Nanobody variants against a bacterial CYTH domain protein

The site on this bacterial CYTH domain protein posed a problem of mixed chemistry. Its β-strands display lysines and arginines close beside aspartates and glutamates, with nonpolar side chains scattered among them. A binder covering such a surface has to accommodate both kinds of charge while displacing the water around them.

Target sequence: MSNPAPVIIPRWEYRVFGEGFGEAEARILSHGEAKARSSAETYIVSSASPNNTKIRDGLMDIKKLENVNADTLEQWNPVLKAGFPLTPEVLAQVAAAWGIVLPALSRDGYSFDEFRVEIAGVHPQLRAIAVGKERFGLTVDGCIVELANLTFDGTPIRTAAVEHEDPALVIATVRKLGLDAYPNTNYIKALKRFAGIPAA

Starting nanobody (VHH): EVQLVESGGGLVQPGGSLTLSCAASGSTFTAGWMAWYRQAPGKKRELVAGIFVGGITYYMDSVKGRFTISRDNAKNSVYLQMNSLRAEDTAVYYCAAEFDILSGFLYWGQGTLVTVSS

All structures and effects on binding were computed, and none was measured experimentally. Numbering is sequential along each chain and follows no antibody scheme. Mutations were always in the binder, and each candidate was built from and compared with the parent sequence, the best design up to that point.

Candidate 1. G104→Q added a side chain to a CDR3 glycine whose backbone hydrogen-bonded to target R56. Once it was introduced, the nanobody was predicted to bind neither more tightly nor more weakly, and the parent sequence stayed. Glutamine lay against target K54 and hydrogen-bonded to it, while the backbone bond moved to target R135, apparently an even exchange.

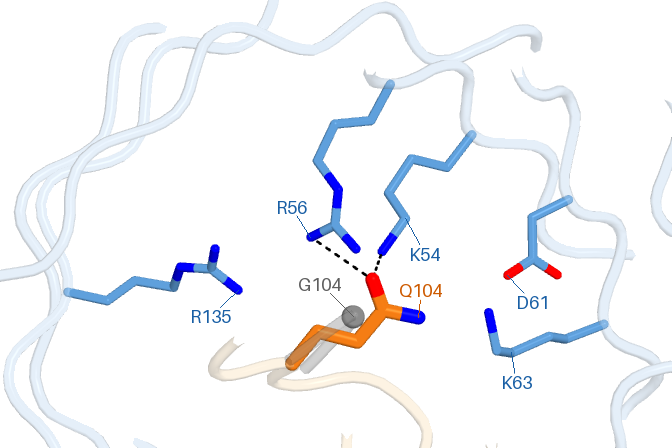
G104→Q near target K54, R56 and R135, with the old side chain gray, the new one orange and target residues blue. In every panel, a dashed line is a polar contact in that particular model; a bond that most other predictions lack is treated as absent in the text.

Candidate 2. G104→I put a branched hydrocarbon at the same glycine beside target R56. Introducing it left computed binding about the same, and it was not kept. In a shifted pose, isoleucine met target G137 and E146, but binder Y37 and L106 lost target D57 and R56, respectively. Gains and losses probably cancelled.

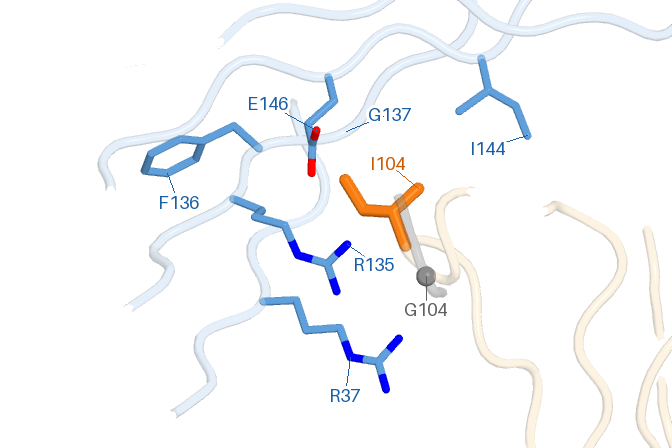
G104→I near target G137 and E146, with the old binder overlaid on the new pose.

Candidate 3. W33→M replaced a CDR1 tryptophan resting on target L59 and K81. For this binder, modeled association was on par with the parent sequence, which was retained. Methionine only grazed those residues, but binder F52 reached target L59, and binder Y37 and Y58 gained hydrogen bonds to the target backbone, which may have compensated.

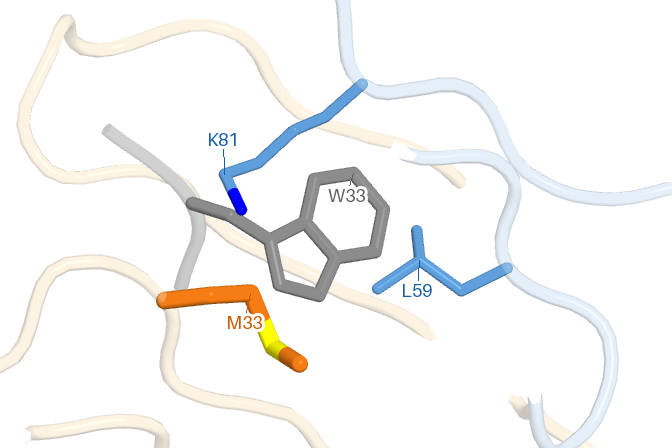
W33→M beside target L59 and K81.

Candidate 4. I101→D changed a CDR3 isoleucine that touched target K63 and P78 and hydrogen-bonded through its backbone to target K63 and E163. With aspartate in place, the nanobody became a weaker predicted binder and was set aside. No reliable pose emerged, so any cost from losing nonpolar contact or placing an acid near target E163 remained conjecture.

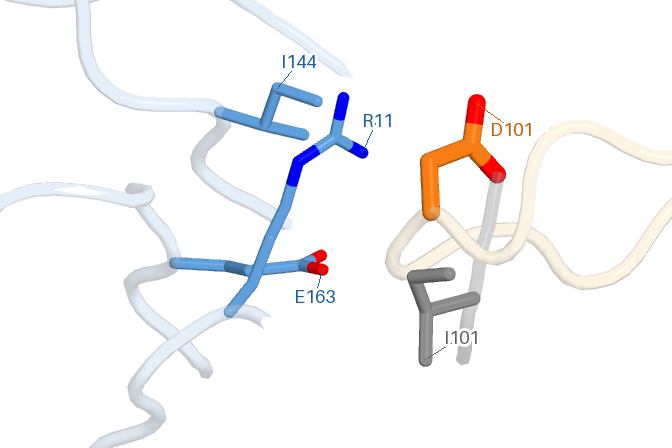
I101→D with target R11, I144 and E163, the old binder overlaid on the new pose.

Candidate 5. L102→Y/S103→D altered neighboring CDR3 residues. Leucine had contacted target E13, W76 and E163, and the serine backbone had bonded to target R135. Introducing the pair lowered predicted binding, and neither was kept. The binder's placement was uncertain. A bulkier ring or an added charge could have been responsible, but their effects could not be separated.

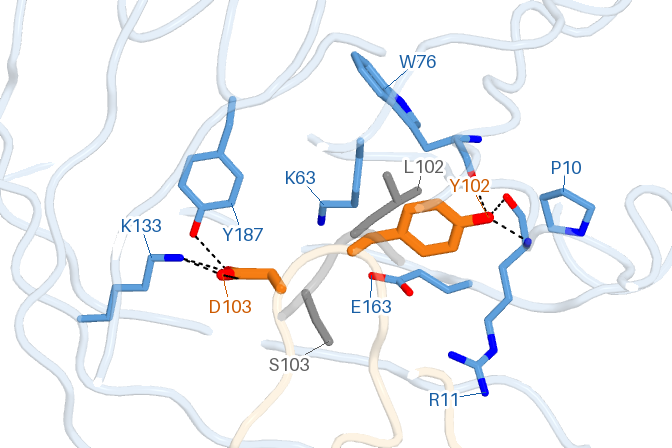
L102→Y/S103→D with target R11, K63, W76 and E163.

Candidate 6. E98→Y replaced a CDR3 glutamate that formed salt bridges with target K54 and K81 while lying near the like-charged target D61. Computed association was strongly disfavored relative to the parent sequence, so glutamate stayed. No dependable pose was found. The paired lysines plausibly mattered more than any repulsion from the aspartate.

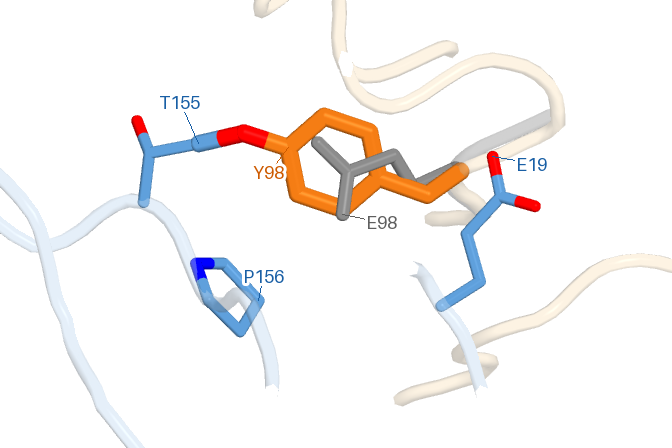
E98→Y with target E19, T155 and P156, the old binder overlaid on the new pose.

Candidate 7. D100→H removed a CDR3 negative charge close to target E163. Once histidine was introduced, predicted binding was neither tighter nor weaker, and the parent sequence stood. The ring leaned on target I144, but binder contacts with target R56 and D57 disappeared, possibly offsetting any relief from repulsion.

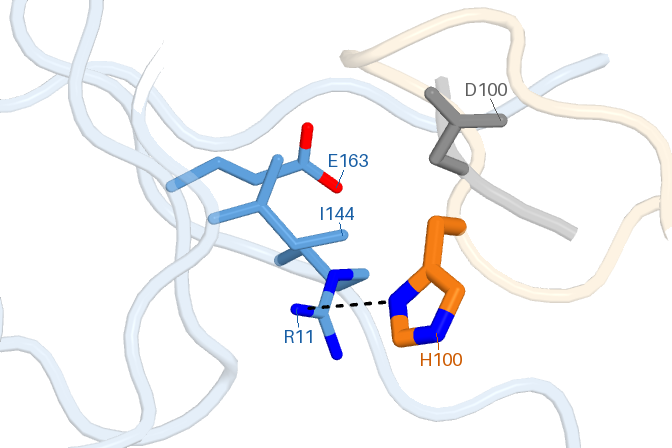
D100→H near target R11, I144 and E163.

Candidate 8. G104→Y placed an aromatic ring at the glycine bonded to target R56. Introducing it left modeled binding essentially intact, and glycine was retained. Tyrosine lay against target R135. Similar results with an amide, a branched hydrocarbon and a ring suggested a permissive position.

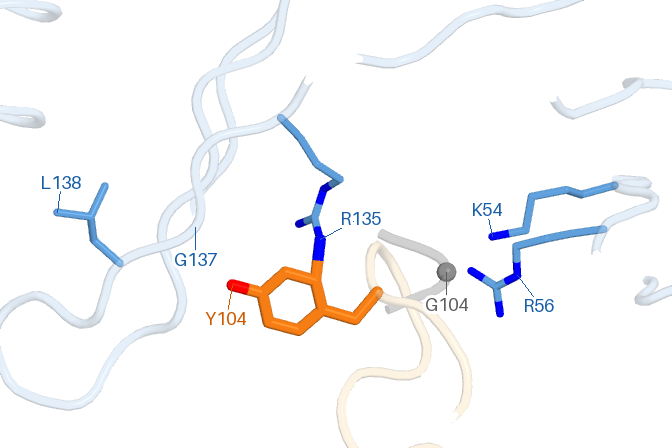
G104→Y near target K54, R56 and R135.

Candidate 9. F29→Y added a hydroxyl to a CDR1 phenylalanine touching target R11. With this mutation, the nanobody became a much tighter predicted binder and the new parent sequence. Tyrosine hydrogen-bonded to the backbone of target G142 and contacted target I144. The pose shifted, bringing binder V53 against target I9 and letting binder G54 and Y58 bond to the backbones of target V7 and G83, though some earlier contacts lapsed. The benefit may have reflected this reseating as well as the hydroxyl's own bond.

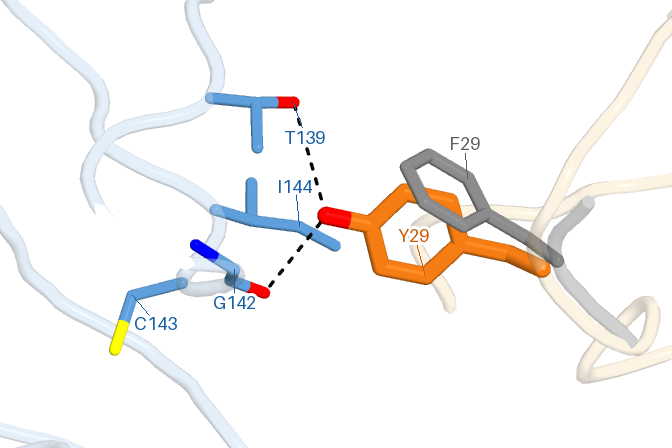
F29→Y near target G142 and I144, with the old binder overlaid on the new pose.

Candidate 10. F52→S removed a CDR2 ring that now spanned target P78, V79, L80 and K81. For the serine variant, modeled association was heavily disfavored, and the parent sequence was kept. Serine scarcely reached target P78, and binder V53 and G54 lost their contacts with target I9 and V7. The broad ring probably helped seat the whole loop.

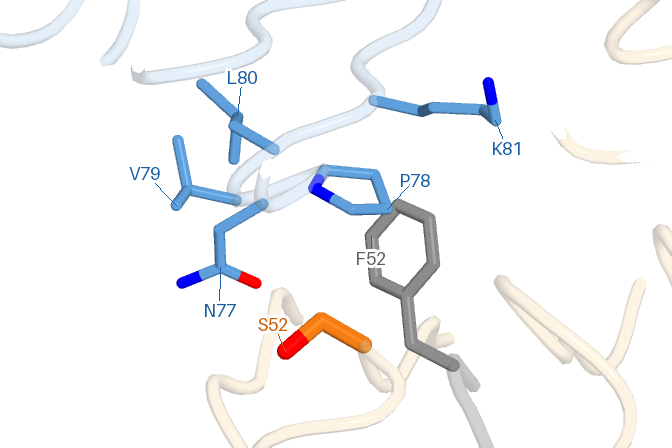
F52→S beside target P78, V79, L80 and K81.

Candidate 11. L106→K put a positive charge in place of a CDR3 leucine that only brushed target D57. Introducing it sharply lowered predicted binding, and it was dropped. The complex had no trustworthy pose, and leucine's faint contact did not explain so large a loss.

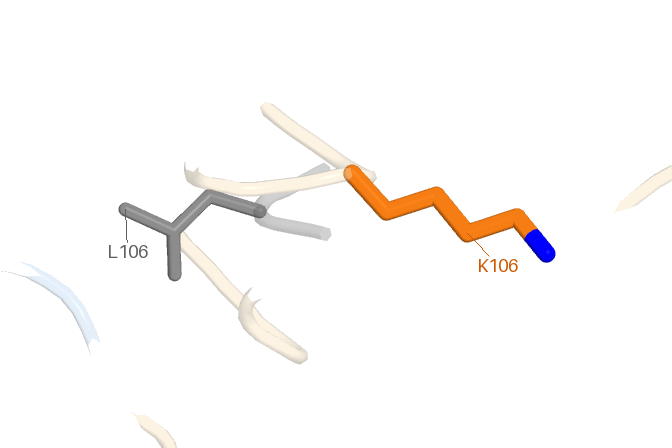
L106→K, with the old binder overlaid on the new pose and no target residue close enough to draw.

Candidate 12. Y29→T shortened the side chain that reached target G142 and I144. Once threonine was introduced, the nanobody was expected to bind more weakly, so tyrosine stayed. Threonine made only glancing contact with target R11. The pose shifted, breaking the bond from binder G54 to target V7 and the salt bridges from binder K64 and E98 to target E89 and R56. These losses likely outweighed new CDR3 contacts.

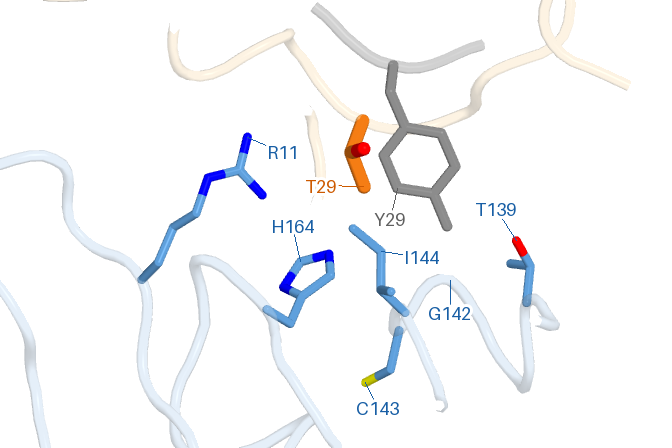
Y29→T near target R11, G142 and I144.

Candidate 13. I101→T/L102→S made two CDR3 residues smaller and polar. Isoleucine had touched target R11 and P78, and leucine target E13 and E163. Computed association was disfavored relative to the parent sequence, and the pair was discarded. Threonine hydrogen-bonded to target E163, and serine to target E13, R15 and E163. Such bonds compete with water and perhaps did not repay the lost nonpolar contact.

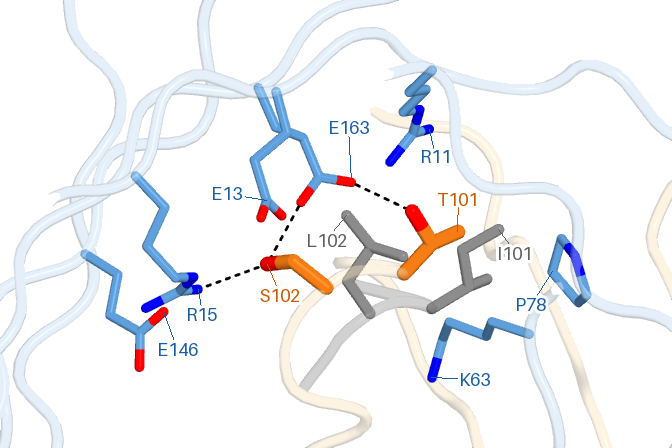
I101→T/L102→S among target E13, R15, P78 and E163.

Candidate 14. D100→S replaced the CDR3 aspartate, which now rested against target I144. Introducing serine lowered modeled binding, and aspartate remained. Serine preserved that contact and added a hydrogen bond to target E163, so the contacts did not account for the decline.

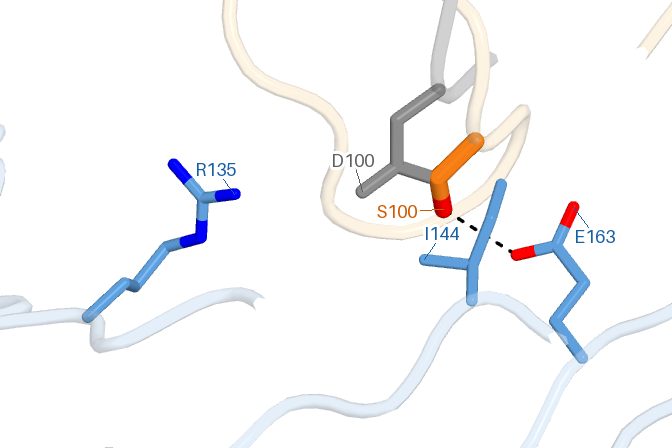
D100→S near target R135, I144 and E163.

Candidate 15. Y29→N/F105→E changed the CDR1 tyrosine at target G142 and I144 together with a CDR3 phenylalanine lying on target R37. Once both were introduced, the nanobody became a tighter predicted binder and was carried forward as the parent sequence. Glutamate stayed against target R37 and added a salt bridge, while asparagine had no stable target contact. In the shifted pose, binder Y37 bonded to the backbone of target D57, and binder L47 and Y58 settled on target G83. Charge pairing was a plausible contributor, but neither mutation was tested alone.

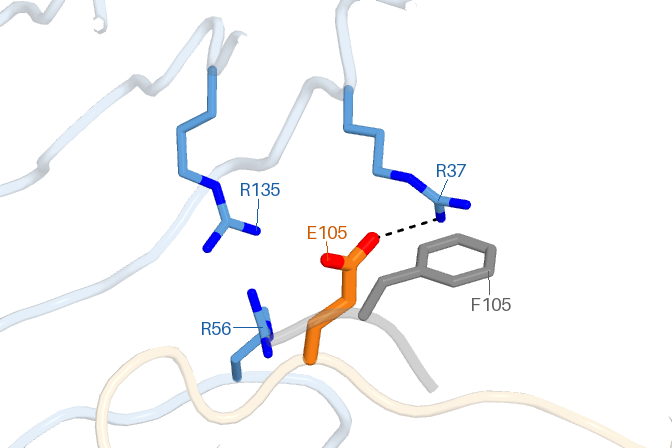
F105→E near target R37, R56 and R135.

Candidate 16. Y58→V replaced a CDR2 tyrosine that covered target A82 and G83 and hydrogen-bonded to the latter's backbone. For the binder carrying valine, predicted association was strongly disfavored, and the parent sequence stood. Valine only skimmed target K81, and the pose moved. It probably lacked both the reach and the hydroxyl needed to hold this strand.

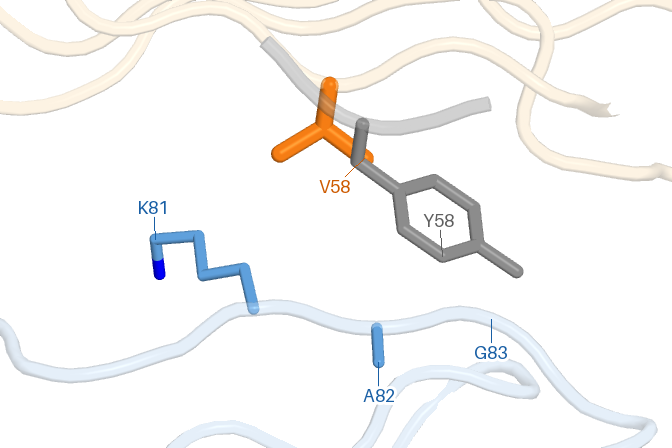
Y58→V beside target K81, A82 and G83.

Candidate 17. L102→S, this time alone, changed the leucine now nestled among target R11, W76 and E163. Introducing it lowered computed binding, and it was not kept. Serine traded those contacts for a hydrogen bond to target E13, apparently too little to replace a hydrocarbon against the tryptophan ring.

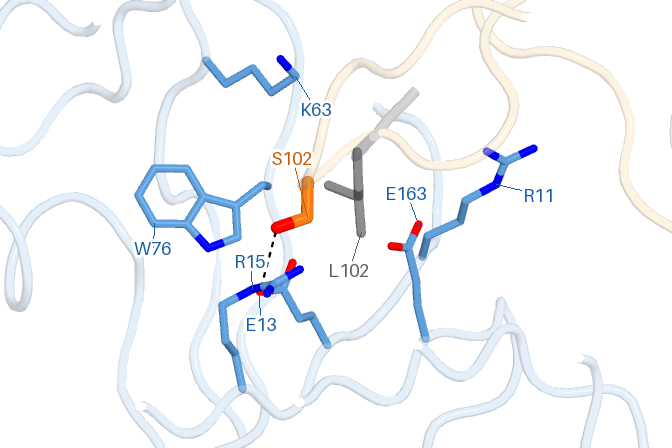
L102→S among target R11, E13, W76 and E163.

Candidate 18. L102→G removed that same side chain from between target R11, W76 and E163 altogether. With glycine in place, the nanobody became a far weaker predicted binder, so leucine was retained. Glycine made only a backbone hydrogen bond to target K63. The vacated space and a more flexible loop may both have contributed.

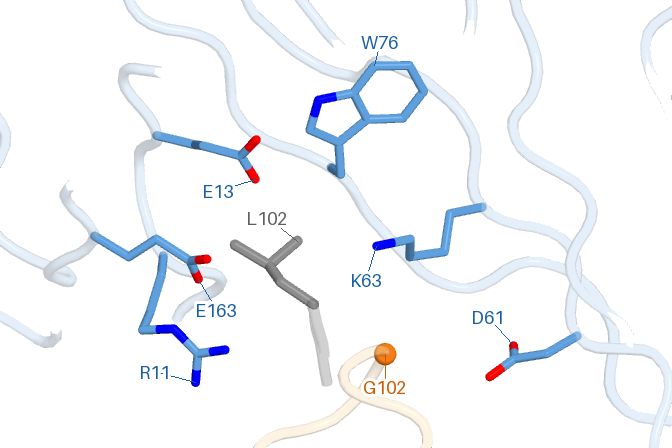
L102→G among target R11, K63, W76 and E163.

Candidate 15 ranked highest in the series. It differed from the start by F29→N/F105→E, had a confidently modeled interface, and was predicted to bind far better than the starting nanobody.

Final sequence: EVQLVESGGGLVQPGGSLTLSCAASGSTNTAGWMAWYRQAPGKKRELVAGIFVGGITYYMDSVKGRFTISRDNAKNSVYLQMNSLRAEDTAVYYCAAEFDILSGELYWGQGTLVTVSS

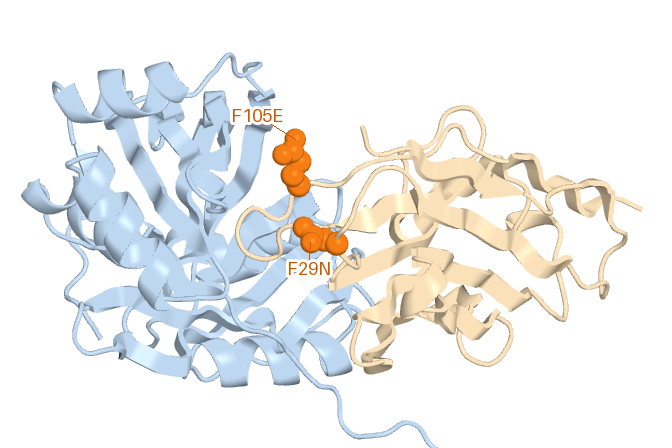
The final complex, with the target pale blue, the binder pale orange and side chains that differ from the start as orange spheres.

For this target, the predictions favored aromatic CDR2 residues along the stretch from target P78 to G83: phenylalanine at binder position 52 for broad contact, and tyrosine at 58 for contact plus a bond to the backbone. In CDR3 they favored glutamate at 98 facing target K81 and leucine at 102 against target W76, along with retaining binder D100, I101 and L106. Glutamate at binder position 105, opposite target R37, was favored in combination with asparagine at 29. While 105 was phenylalanine, tyrosine was the best residue tried at 29.

Binder positions 33 and 104 tolerated the substitutions tried in the starting design without benefit. The predictions argued against shrinking binder F52, Y58 or L102, exchanging the acid at 98 for a ring, or placing aspartate at 101 or lysine at 106. Even on this highly charged surface, hydrogen bonds from small polar side chains did not make up for well-fitted nonpolar ones in the modeled complexes.